Side-chain replacements in an antibody Fv against a Pseudomonadota cold-shock protein

This site on a cold-shock protein from Pseudomonadota posed a mixed chemical problem. Loops rich in proline and cysteine offered small nonpolar surfaces and exposed backbone, while nearby segments carried long, flexible, positively charged arginines. A binder had to cover the former without leaving polar groups stranded among the latter.

Target sequence: MFVCQNQPCGARWMPAEVVIKNEGQGPIFRCPLCGARNRLMASHRADGSIDYKQLRREASGADAAPPKARRS

Starting Fv: VH: QVQLVQSGAEVKKPGASVKVSCKASGYTSTFSIAHWVRQAPGQGLEWMGRIDTYDGDTKYAPRLQDRVTMTRDTSTSTVYMELSSLRSEDTAVYYCARTYTYPSMYWGQGTTVTVSS VL: DVVMTQSPLSLPVTLGQPASISCKSSQSLDDSYGDTFLNWFQQRPGQSPRRLIYEVSERASGVPDRFSGSGSGTDFTLKISRVEAEDVGVYYCMQNRHVPITFGQGTRLEIK

All structures and binding changes here were computed, not measured. Numbering is sequential along each chain, with no antibody scheme applied. Antibody residues are marked heavy-chain or light-chain, and unmarked residues belong to the target.

In the starting model, which served as the first lead, the heavy-chain loops met Pro8, Cys9, Arg12, Trp13 and the stretch from Pro32 to Gly35. Light-chain CDR3 lay along Asn6 to Pro8, and light-chain CDR1 faced Arg30, Arg37 and Arg39.

1. With light-chain S32A+I101T, predicted binding went down. The serine had only grazed Pro66, whereas the isoleucine had rested against Pro8. The new complex could not be modelled reliably, so lost nonpolar cover on Pro8 was only a plausible cause, and the two replacements could not be separated.

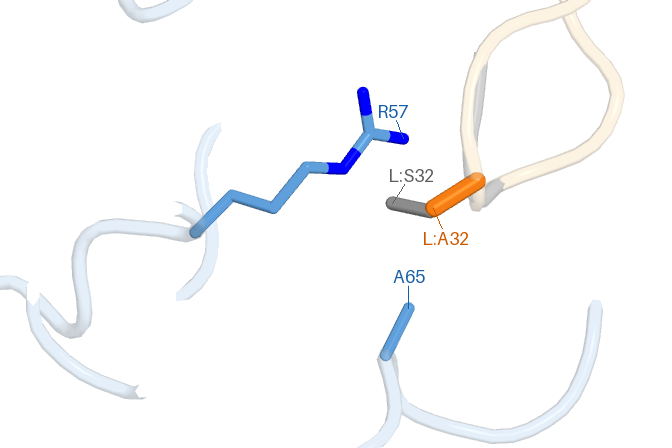
Light-chain S32A is shown near Arg57 and Ala65, with the old side chain gray, the new one orange and target residues blue. Dashes in these pictures mark polar contacts in a single prediction; the discussion ignores those that don't recur across predictions.

2. The light-chain Y33I+G34E design had lower predicted affinity than the current lead. The tyrosine had spread across Ile28, Arg37, Arg39 and Pro66, with its backbone hydrogen-bonded to Arg37, while the glycine had no lasting contact. No dependable pose emerged. Losing the broad aromatic face may have mattered, but the glutamate could also have contributed.

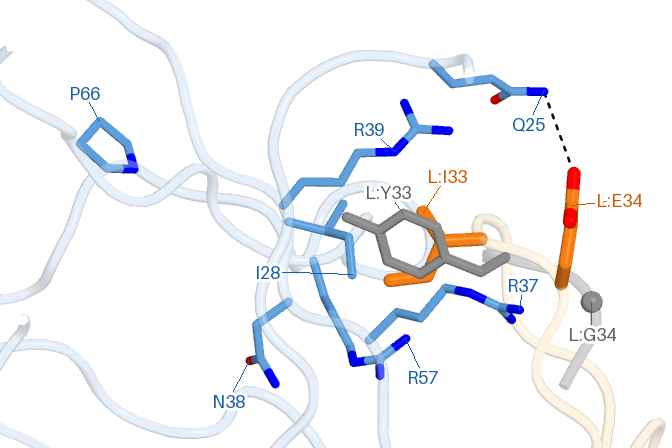
Light-chain Y33I+G34E is shown with Ile28, Arg37, Arg39 and Pro66.

3. Put simply, light-chain E55Y was predicted to make the Fv hold the target less tightly. The glutamate had no stable partner in the starting model, and the variant's placement was uncertain, so the contacts did not explain the loss.

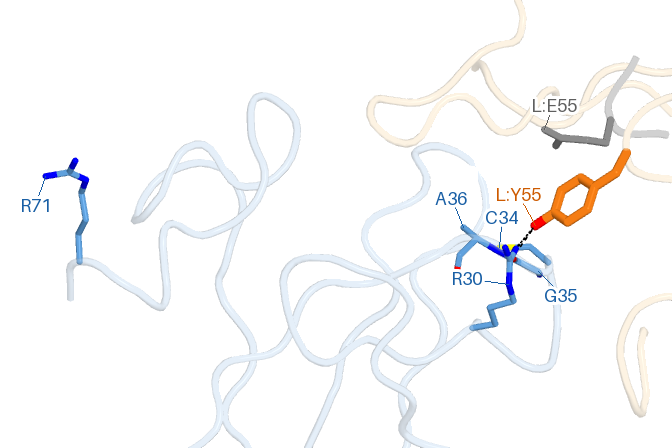
Light-chain E55Y is shown with Arg30, Cys34, Gly35 and Ala36.

4. Modelling suggested that heavy-chain Y102R loosened binding. This CDR3 tyrosine had lain over Leu33, Cys34 and Gly35 and made a backbone-to-backbone hydrogen bond with Pro32. The arginine design gave no trustworthy pose. A flexible cation was presumably a poor substitute for a flat ring on this uncharged patch, and the starting Fv remained the lead.

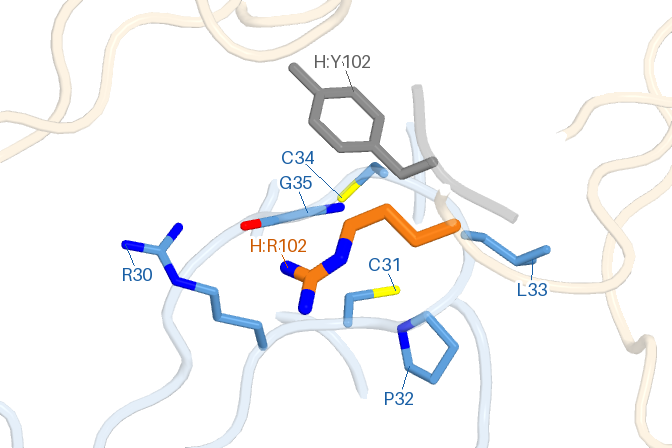
Heavy-chain Y102R is shown beside the target segment from Arg30 to Gly35.

5. With heavy-chain I33M + light-chain H98F, predicted binding rose sharply, and this design became the current lead. The isoleucine had contacted Leu33 alone, but the methionine also reached Cys9 and Ala11. The phenylalanine, like the histidine before it, only brushed Gln7 and Pro8. Elsewhere, light-chain Asp31 gained a salt bridge to Arg57, light-chain Tyr33 settled against that arginine, and light-chain Ser32 hydrogen-bonded to Asp63, while heavy-chain Asp57 lost its bridge to Arg12. The longer, unbranched methionine may have filled the nonpolar patch better, although neither replacement was tested alone.

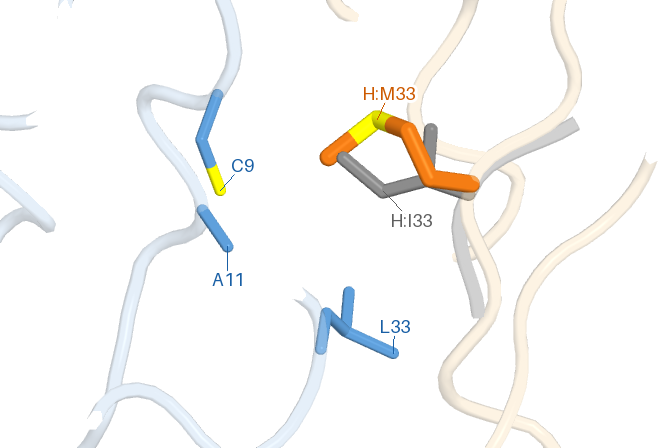
Heavy-chain I33M is shown with Cys9, Ala11 and Leu33.

6. The light-chain Y33N design had a predicted affinity similar to the current lead's and was not kept. The ring had leaned on Arg37, Arg39, Arg57 and Asp63. Asparagine stayed against Arg39 and hydrogen-bonded to it and to the Arg37 backbone. The contacts from heavy-chain Met33 to Ala11 and from light-chain Ser32 to Asp63 disappeared. The new hydrogen bonds apparently made up for the lost surface.

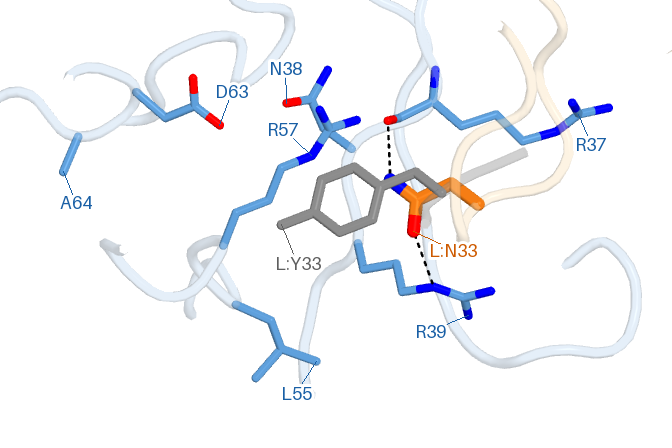
Light-chain Y33N is shown with Arg37, Arg39, Arg57 and Asp63.

7. Light-chain D35N was predicted to make the Fv grip more tightly, and it was carried forward into the current lead. Aspartate had formed salt bridges with Arg30 and Arg37. Asparagine gave these up but still lay against Arg37, kept the hydrogen bond to its backbone, and added contact with Ala36. Arg30 now paired with light-chain Glu55. Heavy-chain Met33 lost Ala11, and light-chain Ser32 and Tyr33 lost Asp63. A neutral amide may have cost less to strip of water, particularly with another acid available for Arg30.

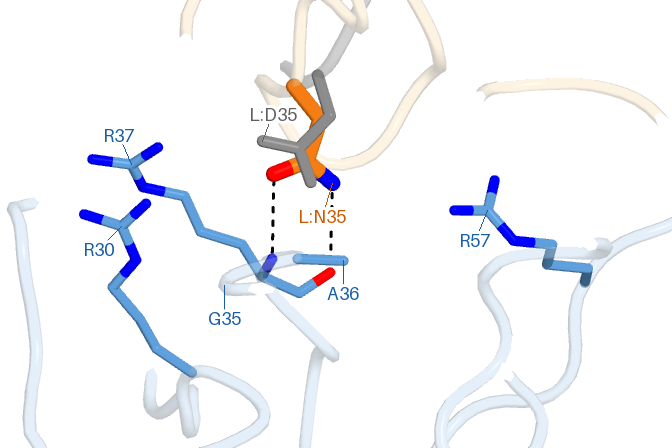
Light-chain D35N is shown with Arg30, Ala36 and Arg37.

8. The modelled complex suggested that heavy-chain F31L+T99V left binding about the same, so the lead stood. The phenylalanine had pressed against Trp13 and Arg71, whereas the leucine merely skimmed Leu33. Valine turned the threonine's glancing contact with Leu33 into firmer packing. Either a loss and a gain cancelled, or neither mattered much.

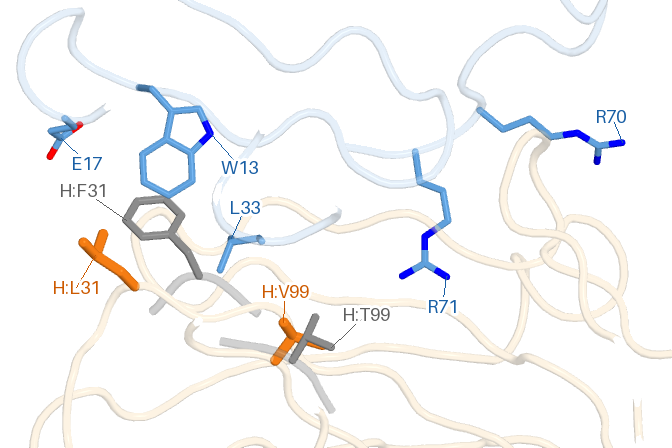
Heavy-chain F31L+T99V is shown with Trp13, Leu33 and Arg71.

9. With heavy-chain Y54A, predicted binding stayed put, as did the lead. This CDR2 tyrosine had made only marginal contact with Arg70 and Arg71, and alanine made none that persisted. The ring therefore seemed to contribute little.

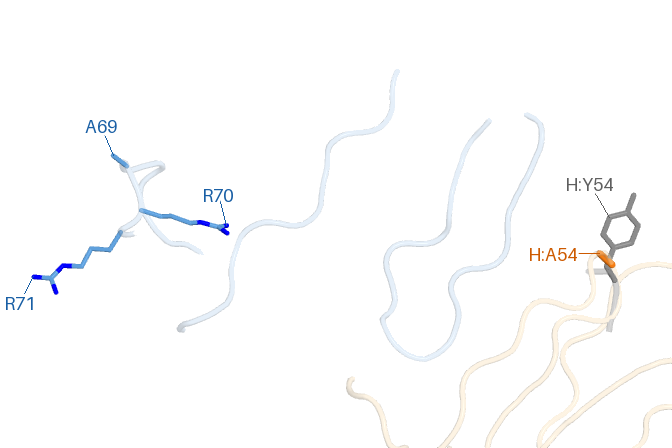
Heavy-chain Y54A is shown with Ala69, Arg70 and Arg71.

10. For heavy-chain Y54R + light-chain N35V, computed affinity was similar to the current lead's, and neither replacement was kept. Unlike the marginal tyrosine, arginine formed a salt bridge with Glu17, lay against Trp13 and hydrogen-bonded to the Arg12 backbone. Valine still touched Arg37 but lost the asparagine's hydrogen bond and its contact with Ala36. Heavy-chain Phe31 also picked up Pro32 and Leu33, and the light-chain Tyr33 backbone bonded to Arg37. These gains may have been offset by the valine's losses or by the cost of ordering an arginine.

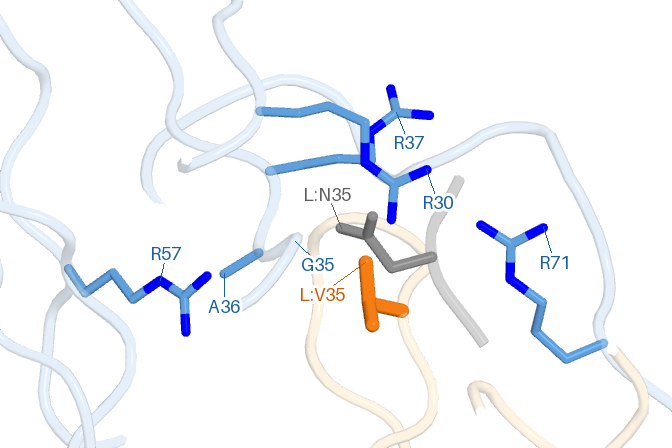
Light-chain N35V is shown with Arg30, Ala36 and Arg37.

11. In short, heavy-chain Y54T + light-chain G34E was expected to leave the Fv binding much as before, and the lead was unchanged. Threonine lost the tyrosine's faint contacts. Where glycine had brushed Arg37, glutamate bonded to it through its backbone, but also brought a negative charge close to Glu23. Attraction and repulsion may have balanced.

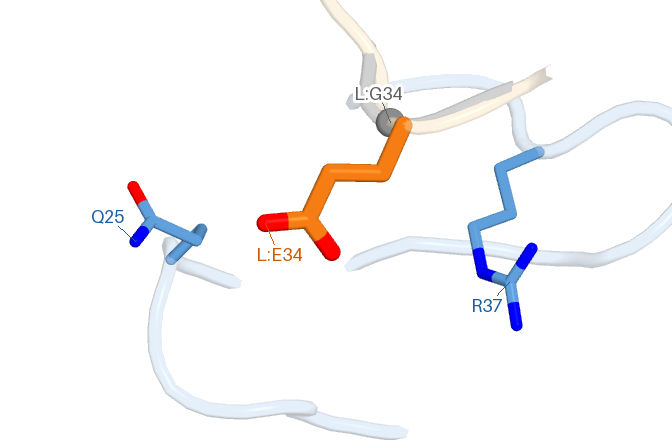
Light-chain G34E is shown with Gln25 and Arg37.

12. Modelling indicated that heavy-chain F31D + light-chain S32D did not appreciably change binding, and the pair was not retained. The heavy-chain aspartate gave up the ring's contacts with Trp13 and Arg71. The light-chain aspartate made a backbone hydrogen bond to Arg39, which serine had scarcely reached. As in design 8, the phenylalanine looked dispensable, though compensation remained possible.

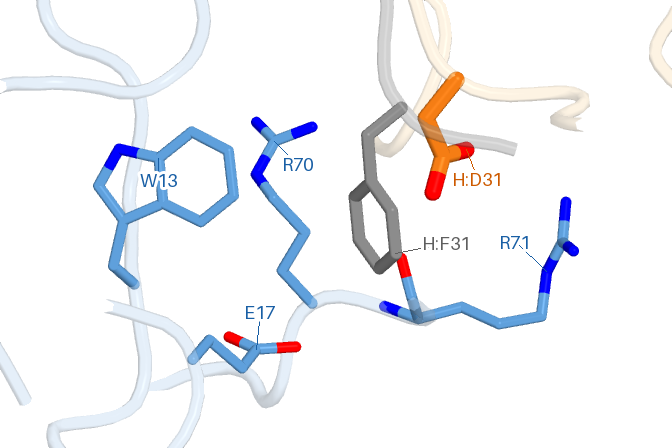
Heavy-chain F31D is shown with Trp13, Glu17, Arg70 and Arg71.

13. With heavy-chain K59F, predicted binding fell. Lysine had lain against Pro8, but phenylalanine lost that contact and only grazed Gln7. A new hydrogen bond from the light-chain Gly34 backbone to Arg37 did not make up the difference. The rigid ring probably could not follow the flexible lysine's path to the proline.

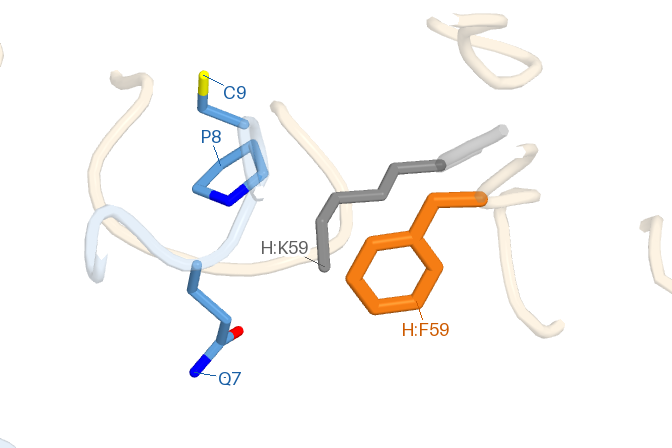
Heavy-chain K59F is shown with Gln7, Pro8 and Cys9.

14. The light-chain F98Y design was similar to the current lead in predicted affinity and was not adopted. Both rings sat at the fringe of Gln7 and Pro8, and the added hydroxyl found no partner on the target.

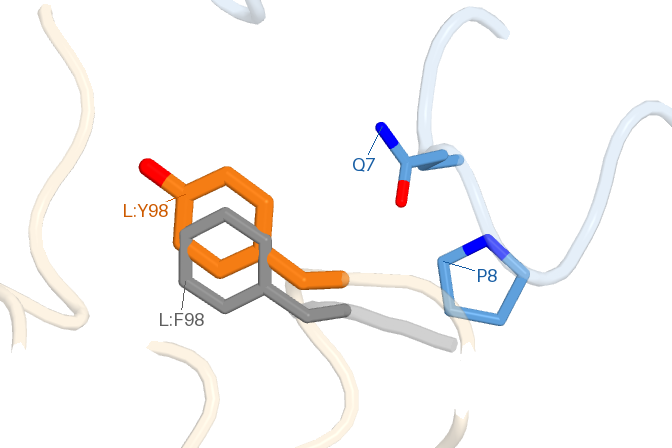
Light-chain F98Y is shown with Gln7 and Pro8.

15. Light-chain R97T+V99D was predicted to make the Fv hold on less tightly. Threonine, like arginine, made only faint contact with Asn6 to Pro8. Aspartate kept the valine's packing and backbone hydrogen bond with Gln7 but lost Pro8. Heavy-chain Lys59 also left Pro8 and bonded to the Gln7 backbone. Light-chain Gly34 gained a backbone bond to Arg37, and light-chain Phe37 reached Gly35. Uncovering the proline was the likeliest cost, although neither replacement was isolated.

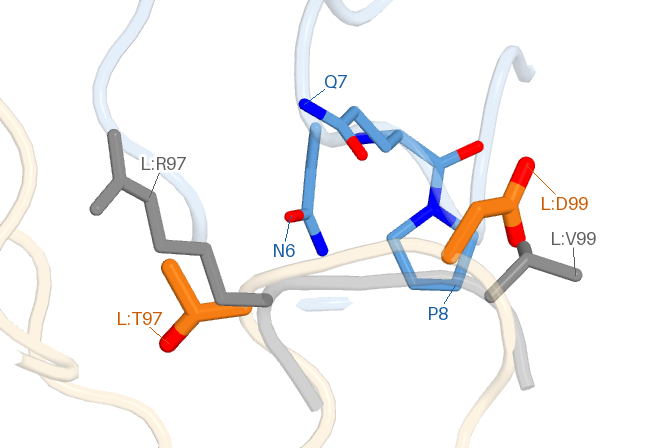
Light-chain R97T+V99D is shown with Asn6, Gln7 and Pro8.

The best overall was design 7, carrying heavy-chain I33M and light-chain D35N+H98F. It was predicted to bind far better than the start, and its interface was modelled with confidence.

Final Fv: VH: QVQLVQSGAEVKKPGASVKVSCKASGYTSTFSMAHWVRQAPGQGLEWMGRIDTYDGDTKYAPRLQDRVTMTRDTSTSTVYMELSSLRSEDTAVYYCARTYTYPSMYWGQGTTVTVSS VL: DVVMTQSPLSLPVTLGQPASISCKSSQSLDDSYGNTFLNWFQQRPGQSPRRLIYEVSERASGVPDRFSGSGSGTDFTLKISRVEAEDVGVYYCMQNRFVPITFGQGTRLEIK

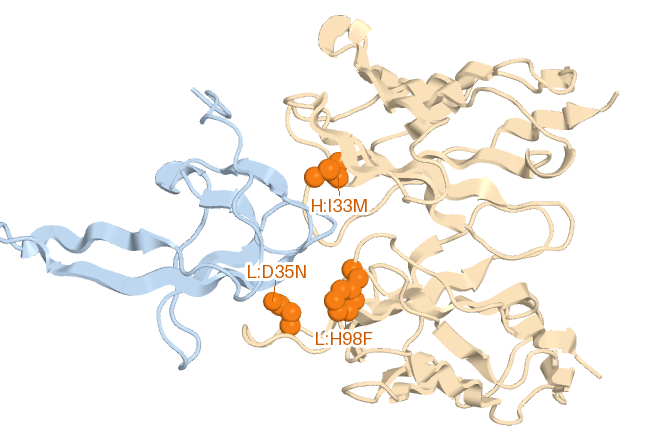
The whole final complex is shown with the target pale blue, the binder pale orange and side chains that differ from the start as orange spheres.

The predictions favored close nonpolar cover of two target loops. Pro8 was enclosed by heavy-chain Lys59 and light-chain Val99 and Ile101, while heavy-chain Arg50 bonded to the backbone of Pro8 and Cys9. Every design that put a ring, an acid or a small polar residue in place of one of the three packing side chains fared worse, though two of those designs carried a second replacement. Around Leu33 to Gly35, the preference was for tyrosine over arginine at heavy-chain 102, and probably for a long, flexible nonpolar residue at heavy-chain 33, where methionine arrived together with light-chain Phe98.

On the arginine-rich face, the models favored selective placement of charge: a neutral hydrogen-bonding amide at light-chain 35, with light-chain Glu55 and Asp31 pairing with Arg30 and Arg57. Light-chain 33 accepted either an aromatic ring or an amide, and heavy-chain 31 and 54 tolerated varied chemistry. The predictions argued against uncovering Pro8, replacing light-chain Glu55 with a bulky aromatic, or assuming that more salt bridges would mean tighter binding.